Mutating a nanobody against cytochrome B561

The target is cytochrome B561 from Pseudomonadota.

Target sequence: MLNSTAQIETSNPSRLIRRLCKHWSHKFEVSFDDQQGRIAFGEAQCLLTAGTGSLTAQVQTEDEAQLTRMETVVADHLQRMSADETFNFVWQR

Starting nanobody: EVQLVESGGGLVQPGGSLTLSCAASGSSVSDAYMAWYRQAPGKKRELVAGIGGRGITSYADSVKGRFTISRDNAKNSVYLQMNSLRAEDTAVYYCAVYRDPVSRNAHWGQGTLVTVSS

Folding the sequences together gives this model.
């Protein structure tokens, strides 16, 4: 199991969790509340955790190329969920 | 259905540069994750660079600082600028688009050959 984690600064991490999870709830199994979110993509998953003024996103998969794609896809979608914020994603493995 | 056509490959000396192009037709790819892969003889196909619909990019460690992926949504195209080329960059380069961003299933181009040789 490969993992990658990024923490971003945001004024409303709970809103990002809710918007991302609702966005993907039509295709995937999701669960979320104001503090945590989980999106199951089958062999991969994304975990979201709200902090004070921050959001932590973790992607997990068995495949290195898929991990890289999921980092980009999750970052791209989170950026889309907040038009008035610009996030700096630094993924650590 | 989407079709991808790569171009711009060729023979280049070490230290040289090439720009690869991938033109999509049949449908818009402006919201899609797109990537360049390469396959050298006798090796597995490997991810080189990826770009999301909003322009977030990623690179394999072996090409960071030398290659730049970009997209032009008006031309329904993605590009790979390759600088400081090395012999180990010799490969067939493939463009891929992922219509479902989390699926492993991609649509592939036919590839364009890049040969880096003295």
């Amino acid at each position: 199991m490969l993992n990658s984690t990024a923490q971003i600064e945001t004024s409303n991490p709970s809103r990002l969790i809710r918007r991302l999870c609702k966005h993907w709830s039509h295709k995937f199994e999701v669960s979320f509340d104001d503090q945590q979110g989980r999106i199951a993509f089958g062999e991969a998953q994304c975990l979201l955790t709200a902090g004070t003024g921050s959001l932590t996103a973790q992607v997990q998969t068995e495949d290195e190329a898929q991990l890289t794609r999921m980092e980009t896809v999750v970052a791209d979608h989170l950026q889309r969920m907040s038009a008035d914020e610009t996030f700096n994603f630094v993924w650590q493995r | 259905e989407v079709q991808l056509v790569e171009s711009g490959g060729g023979l280049v000396q070490p230290g040289g540069s090439l720009t690869l192009s991938c033109a999509a037709s049949g449908s818009s790819v402006s919201d899609a994750y797109m990537a360049w892969y390469r396959q050298a003889p006798g090796k597995k196909r490997e991810l080189v660079a990826g770009i999301g619909g909003r322009g977030i990019t990623s690179y394999a460690d072996s090409v960071k600082g030398r290659f730049t992926i970009s997209r032009d949504n008006a031309k329904n195209s993605v590009y790979l600028q390759m600088n400081s080329l090395r012999a180990e960059d010799t490969a067939v380069y493939y463009c891929a688009v992922y219509r479902d961003p989390v699926s492993r299933n991609a649509h592939w181009g036919q590839g364009t050959l890049v040969t880096v040789s003295s």

All structures and binding outcomes here are computer predictions, not measurements.

1. What does p.Asp100Glu, in the binder's CDR3, do? Predicted binding is about the same, so the starting design remains the baseline. Both acids form a salt bridge with target Lys27, and the longer side chain appears to add little in this setting.

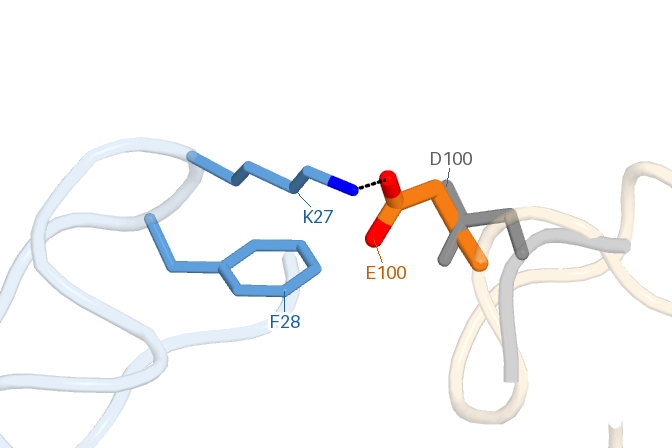
Mutation p.Asp100Glu beside target Lys27 and Phe28, with the old side chain gray, the new one orange and target residues blue. Only one of the repeated predictions is pictured each time, with dashes for its possible hydrogen bonds; the text counts only contacts that most of the models share.

2. How does p.Gly52Leu + p.Pro101Tyr + p.Val102Ile, spanning CDR2 and CDR3, fare? This candidate is predicted to bind worse and is dropped. In the baseline, binder Pro101 rests against target Val73 and His77, and binder Val102 against target Phe28, Phe41 and Met70. Three larger side chains may crowd the interface, but no reliable pose emerges to show which matters.

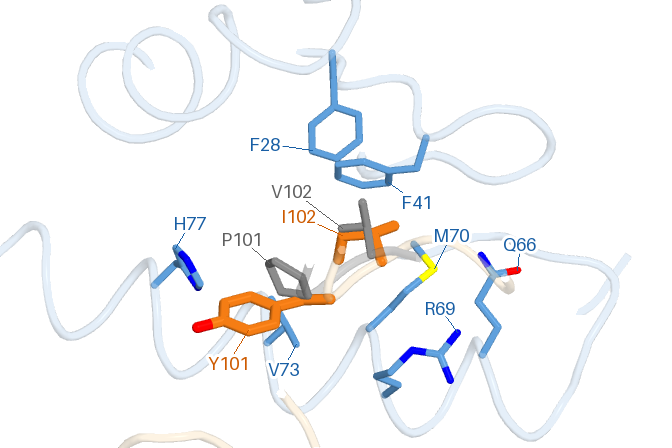
Mutations p.Val102Ile and p.Pro101Tyr near target Phe28, Phe41, Met70, Val73 and His77.

3. What about p.Gly52Ala alone, in CDR2? It leaves predicted binding essentially unchanged and is not kept. The new methyl group packs against target Thr72 and Asp76, which glycine only grazes, but binder Gly53 loses its backbone hydrogen bond to Asp76. The gain and loss may cancel.

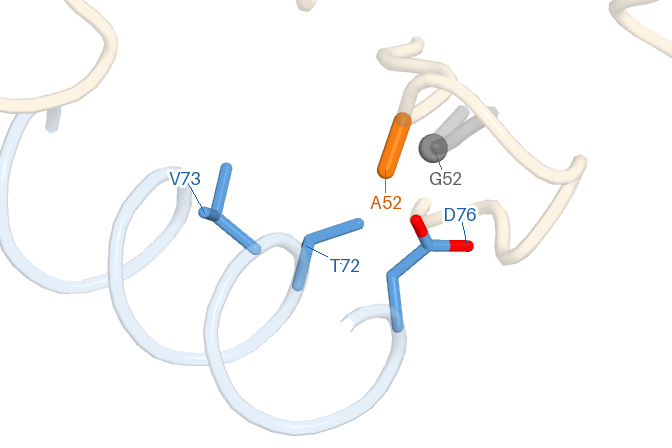
Mutation p.Gly52Ala with target Thr72, Val73 and Asp76.

4. What follows from p.Gly52Asn + p.Gly53Asn + p.Pro101Tyr? The candidate is a far poorer predicted binder, and the baseline stands. The two binder glycines lie by target Asp76, where added side chains may not fit, while replacing proline removes a compact, rigid ring from CDR3. The complex cannot be modelled with confidence, so either explanation is tentative.

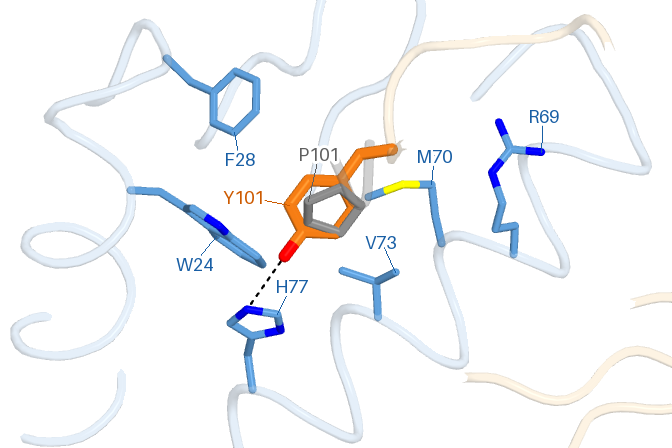
Mutation p.Pro101Tyr near target Trp24, Arg69, Val73 and His77.

5. How does the design respond to p.Gly52Asn + p.Ile56Ser + p.Ser58Asn, all in CDR2? It is predicted to bind much worse, so none is retained. Binder Ile56 normally covers Thr72, Ala75 and Asp76 on a target helix, and binder Ser58 hydrogen-bonds to Thr72. A small polar serine plausibly sacrifices isoleucine's packing, though the pose is uncertain and no mutation is isolated.

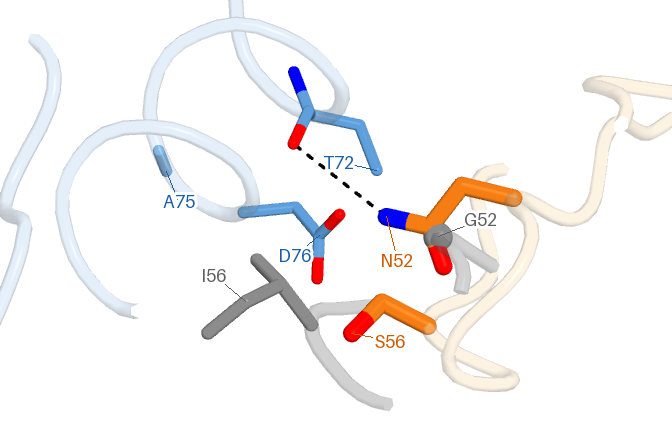
Mutations p.Ile56Ser and p.Gly52Asn beside target Thr72, Ala75 and Asp76.

6. What is the effect of p.Gly53Lys + p.Arg104Met, in CDR2 and CDR3? The pair is predicted to impair binding and is discarded. Methionine cannot reproduce binder Arg104's salt bridge with target Glu43, and lysine may disturb the loop where binder Gly53 hydrogen-bonds to target Asp76. There is no dependable pose to distinguish these possibilities.

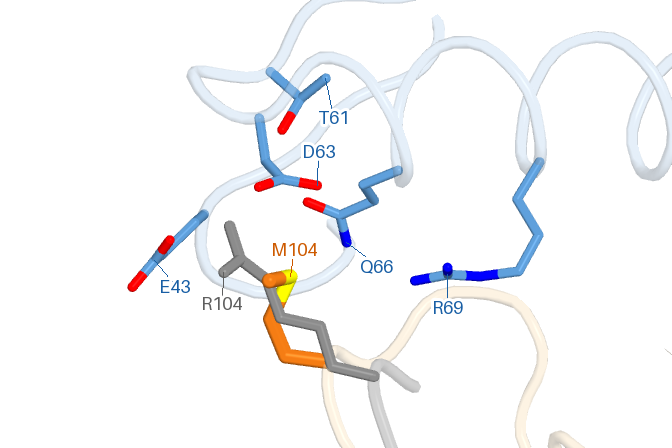
Mutation p.Arg104Met near target Glu43, Asp63 and Gln66.

7. Does p.Arg104Lys, which preserves the charge, make a difference? Predicted binding hardly moves, and arginine stays. Lysine makes no lasting contact, giving up target Glu43 and Asp63, while binder Val102 loses touch with target Met70. The Glu43 salt bridge therefore seems dispensable.

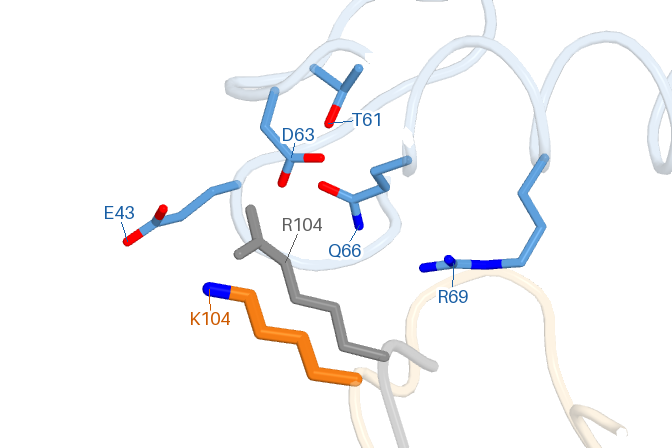
Mutation p.Arg104Lys near target Glu43, Asp63 and Gln66.

8. What happens with p.Ile56Arg + p.Ser58Tyr + p.Ser103Thr, across CDR2 and CDR3? The result is a poorer predicted binder, which is set aside. Binder Ile56 and Ser58 both meet target Thr72, while the backbone of binder Ser103 hydrogen-bonds to target Arg69. Arginine and tyrosine may be too bulky against this helix, but the candidate cannot be placed reliably enough to tell.

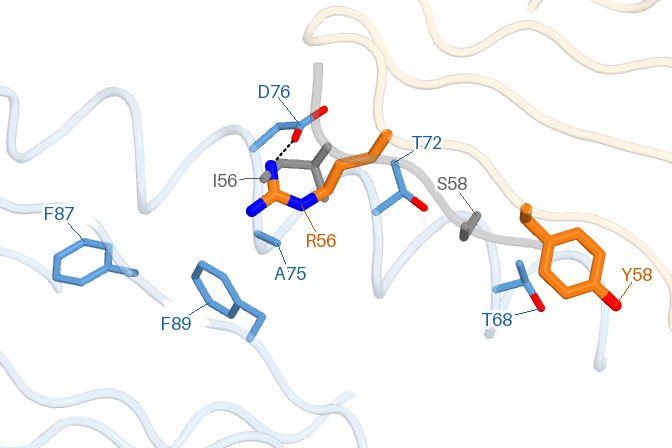
Mutations p.Ile56Arg and p.Ser58Tyr by target Thr68, Thr72, Ala75 and Asp76.

9. How does p.Val102Thr, in CDR3, compare? It is predicted to improve binding and becomes the baseline. Threonine keeps valine's contacts with target Phe28 and Phe41 and adds Trp24, while losing Met70 and a backbone hydrogen bond to Gln66. Binder Ile56 now reaches target Phe89, and binder Arg104 hydrogen-bonds to target Gln66. Threonine is a polar counterpart of valine with much the same shape, so the benefit may come from a subtle reseating of the loops.

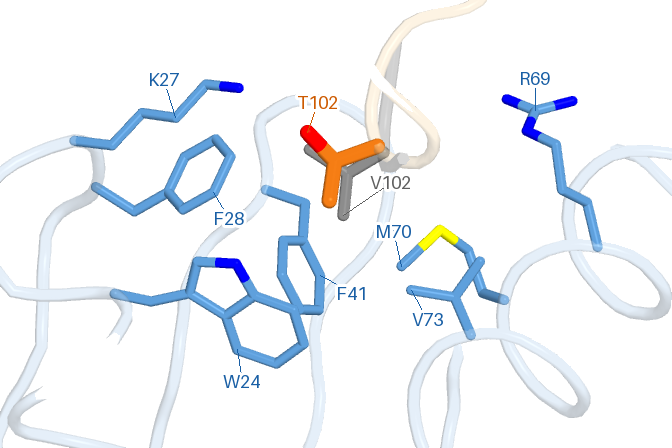
Mutation p.Val102Thr among target Trp24, Phe28, Phe41 and Met70.

10. What comes of p.Arg54Gly + p.Thr102Ala + p.Asn105Tyr, in CDR2 and CDR3? This is a better predicted binder, and all three mutations carry forward. Binder Gly54 gives up packing against target Asp76 and Arg80 but keeps its backbone hydrogen bond to Asp76, now joined by those of binder Gly55 and Ile56. Glycine's flexibility may let the loop wrap around this acid. Binder Ala102 still touches target Phe28 and Phe41, and binder Pro101 gains target Trp24, although contacts with target Phe89 and Asp63 lapse. Binder position 105 has no stable partner before or after.

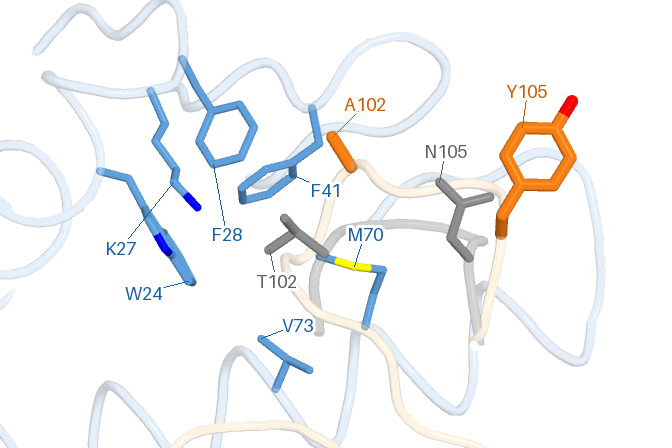
Mutations p.Thr102Ala and p.Asn105Tyr with target Trp24, Phe28 and Phe41.

11. Where does p.Gly52Ala + p.Ser58Asn, in CDR2, lead? The candidate is predicted to bind better and takes over as baseline. Binder Ala52 packs against target Thr72 and Asp76, while binder Asn58 preserves the hydrogen bond to Thr72 and also reaches target Thr68. Binder Ala102 trades target Phe28 for a backbone bond to Gln66, binder Pro101 leaves target Trp24, and binder Arg104 pairs with target Glu62. A closer fit along the helix may be responsible, though alanine alone was neutral earlier.

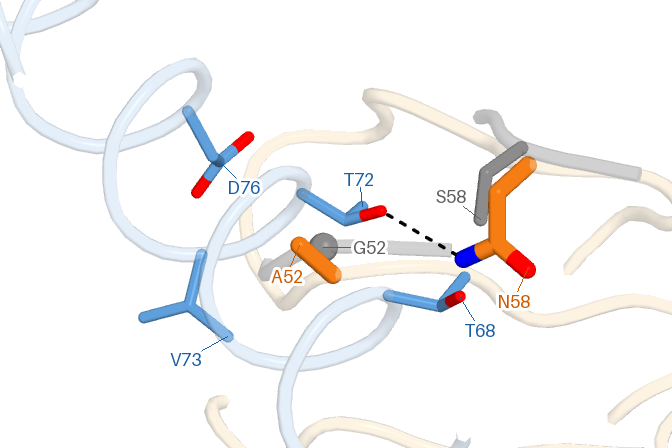
Mutations p.Gly52Ala and p.Ser58Asn beside target Thr68, Thr72 and Asp76.

12. What does p.Asn58Ser + p.Arg99Glu + p.Asp100Glu, in CDR2 and CDR3, bring? Predicted binding is similar, so the baseline holds. Binder Ser58 keeps the hydrogen bond to target Thr72 but loses Thr68. Binder Glu100 forms a salt bridge with target Lys27, which the baseline's Asp100 and Arg99 only brush, while binder Glu99 has no steady partner. These changes may offset one another.

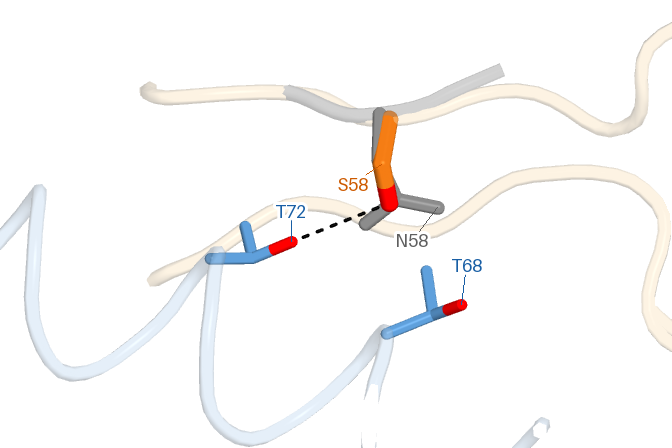
Mutation p.Asn58Ser with target Thr68 and Thr72.

13. And p.Asn58Ser + p.Asp100Glu, leaving binder Arg99 in place? This too is predicted to bind about as well as the baseline and is not adopted. The same exchange of target Thr68 packing for a Lys27 salt bridge appears, and binder Ala102 gains target Met70. Comparison with the previous candidate suggests that the charge at binder position 99 matters little.

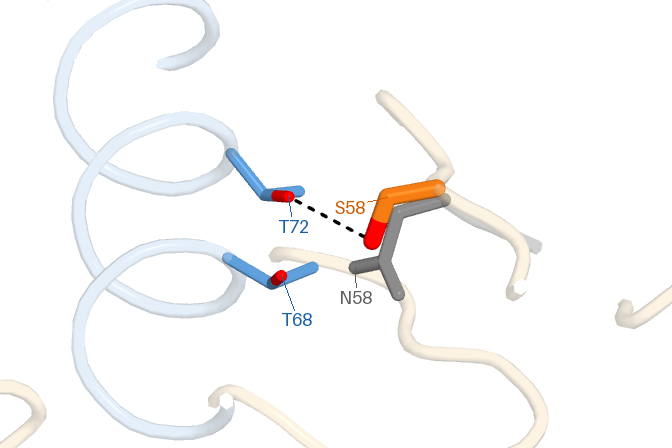
Mutation p.Asn58Ser beside target Thr68 and Thr72.

14. How does p.Arg99Glu + p.Asp100Glu + p.Ser103Gly, all in CDR3, turn out? The combination is predicted to improve binding and is the new baseline. Binder Glu100 hydrogen-bonds to target Trp24, packs against Lys27 and Phe28, and forms the Lys27 salt bridge, while binder Glu99 remains unengaged. Binder Gly103 retains the backbone bond to target Arg69. Binder Ala102 gains target Trp24 and Phe28, and framework Leu47 gains target Ala65, although some contacts with target Gln66, Thr72 and Asp76 go. Glycine may help CDR3 settle against the aromatic residues, but this candidate also differs from candidate 12 in keeping Asn58, so the credit cannot be assigned.

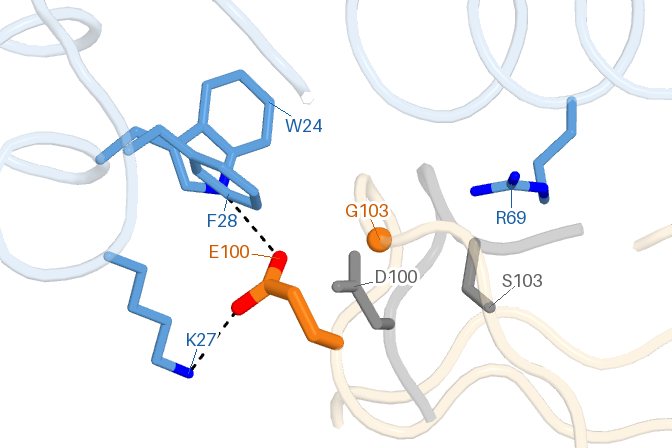
Mutations p.Asp100Glu and p.Ser103Gly near target Trp24, Lys27, Phe28 and Arg69.

15. What results from p.Gly54His + p.Gly103Asp, in CDR2 and CDR3? The candidate is a poorer predicted binder, so both glycines stay. Binder His54 adds packing and hydrogen bonds with target Asp76 and Arg80, and binder Asp103 keeps the backbone bond to target Arg69. However, binder Glu100 and Ala102 both lose target Trp24, and binder Leu47 loses target Ala65. Those losses may outweigh the added contacts.

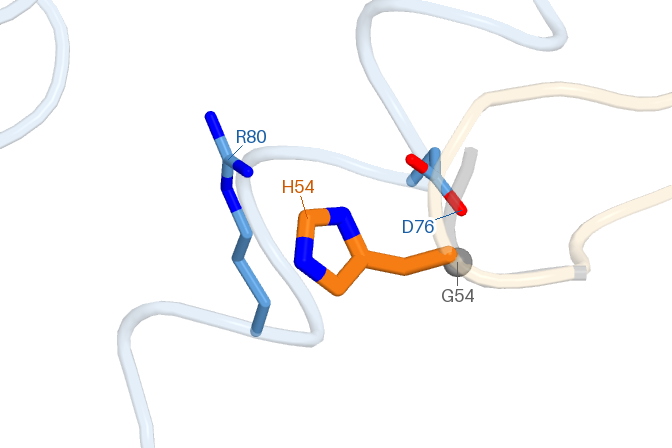
Mutation p.Gly54His with target Asp76 and Arg80.

16. How does p.Ala52Gly + p.Pro101Leu affect the design? It is predicted to bind far worse and is rejected. Binder Leu101 touches only target Lys27, abandoning proline's packing against Val73 and His77 and its backbone bond to Arg69. Binder Glu100 also loses its hydrogen bond to target Trp24, and binder Gly52 scarcely reaches the helix. Losing proline is the likelier cause, since glycine and alanine at position 52 were earlier interchangeable.

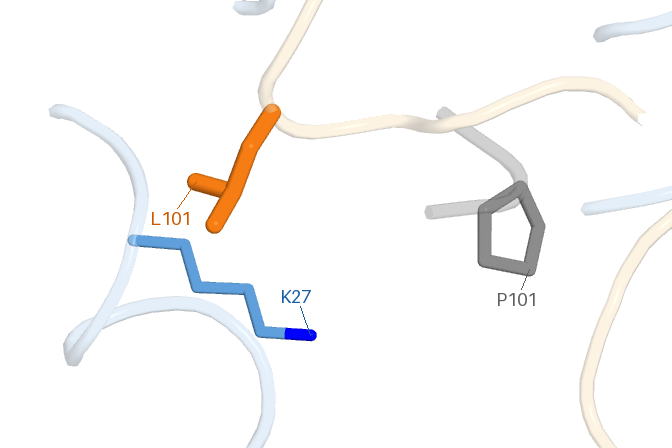
Mutation p.Pro101Leu near target Lys27, with the old binder laid onto the new pose.

17. What does p.Thr57Gly, in CDR2, change? It is predicted to impair binding, and threonine is retained. Either residue only skims target Thr72, so direct contacts do not explain the result. Binder Ile56 loses Thr72 and binder Leu47 loses target Ala65 and Thr68, despite gains elsewhere. The branched threonine may help hold its neighbours in position.

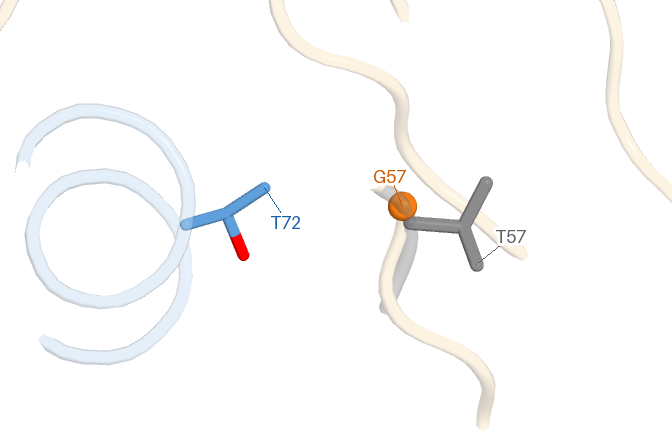
Mutation p.Thr57Gly beside target Thr72.

The best design is candidate 14, a far better predicted binder than the start, with a confidently modelled interface. It carries p.Gly52Ala + p.Arg54Gly + p.Ser58Asn + p.Arg99Glu + p.Asp100Glu + p.Val102Ala + p.Ser103Gly + p.Asn105Tyr.

Final sequence: EVQLVESGGGLVQPGGSLTLSCAASGSSVSDAYMAWYRQAPGKKRELVAGIAGGGITNYADSVKGRFTISRDNAKNSVYLQMNSLRAEDTAVYYCAVYEEPAGRYAHWGQGTLVTVSS

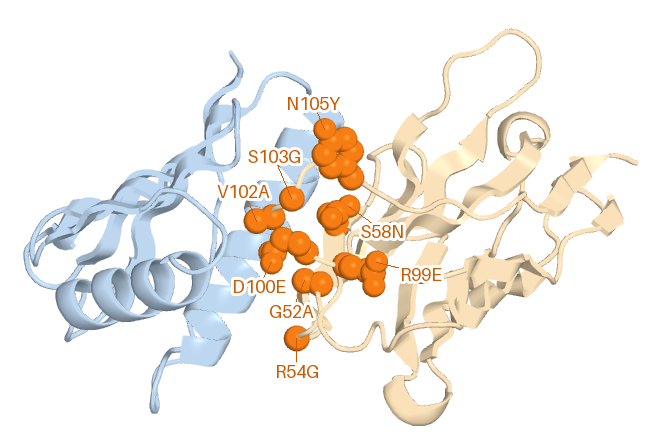
The whole final complex, with the target pale blue, the binder pale orange and side chains that differ from the start as orange spheres.

Along the target helix from Ala65 to Arg80, the predictions favor close packing by binder Tyr33, Leu47, Ile56 and Tyr98. They also favor a compact CDR2, with a small residue at 52, glycines at 54 and 55 offering backbone hydrogen bonds to target Asp76, threonine at 57, and asparagine or serine at 58 bonding to target Thr72.

In CDR3, they favor glutamate at 100 for target Lys27 and Trp24, proline at 101 for target Arg69, Val73 and His77, a small side chain at 102 among target Trp24, Phe28 and Phe41, and glycine at 103. Several of these preferences come from combined mutations. The side chains at binder positions 99, 104 and 105 appear less important. The predictions argue against glycine at 57, and against combinations that replace Pro101 or Ile56 or put bulky residues in place of the small ones at 52 to 54.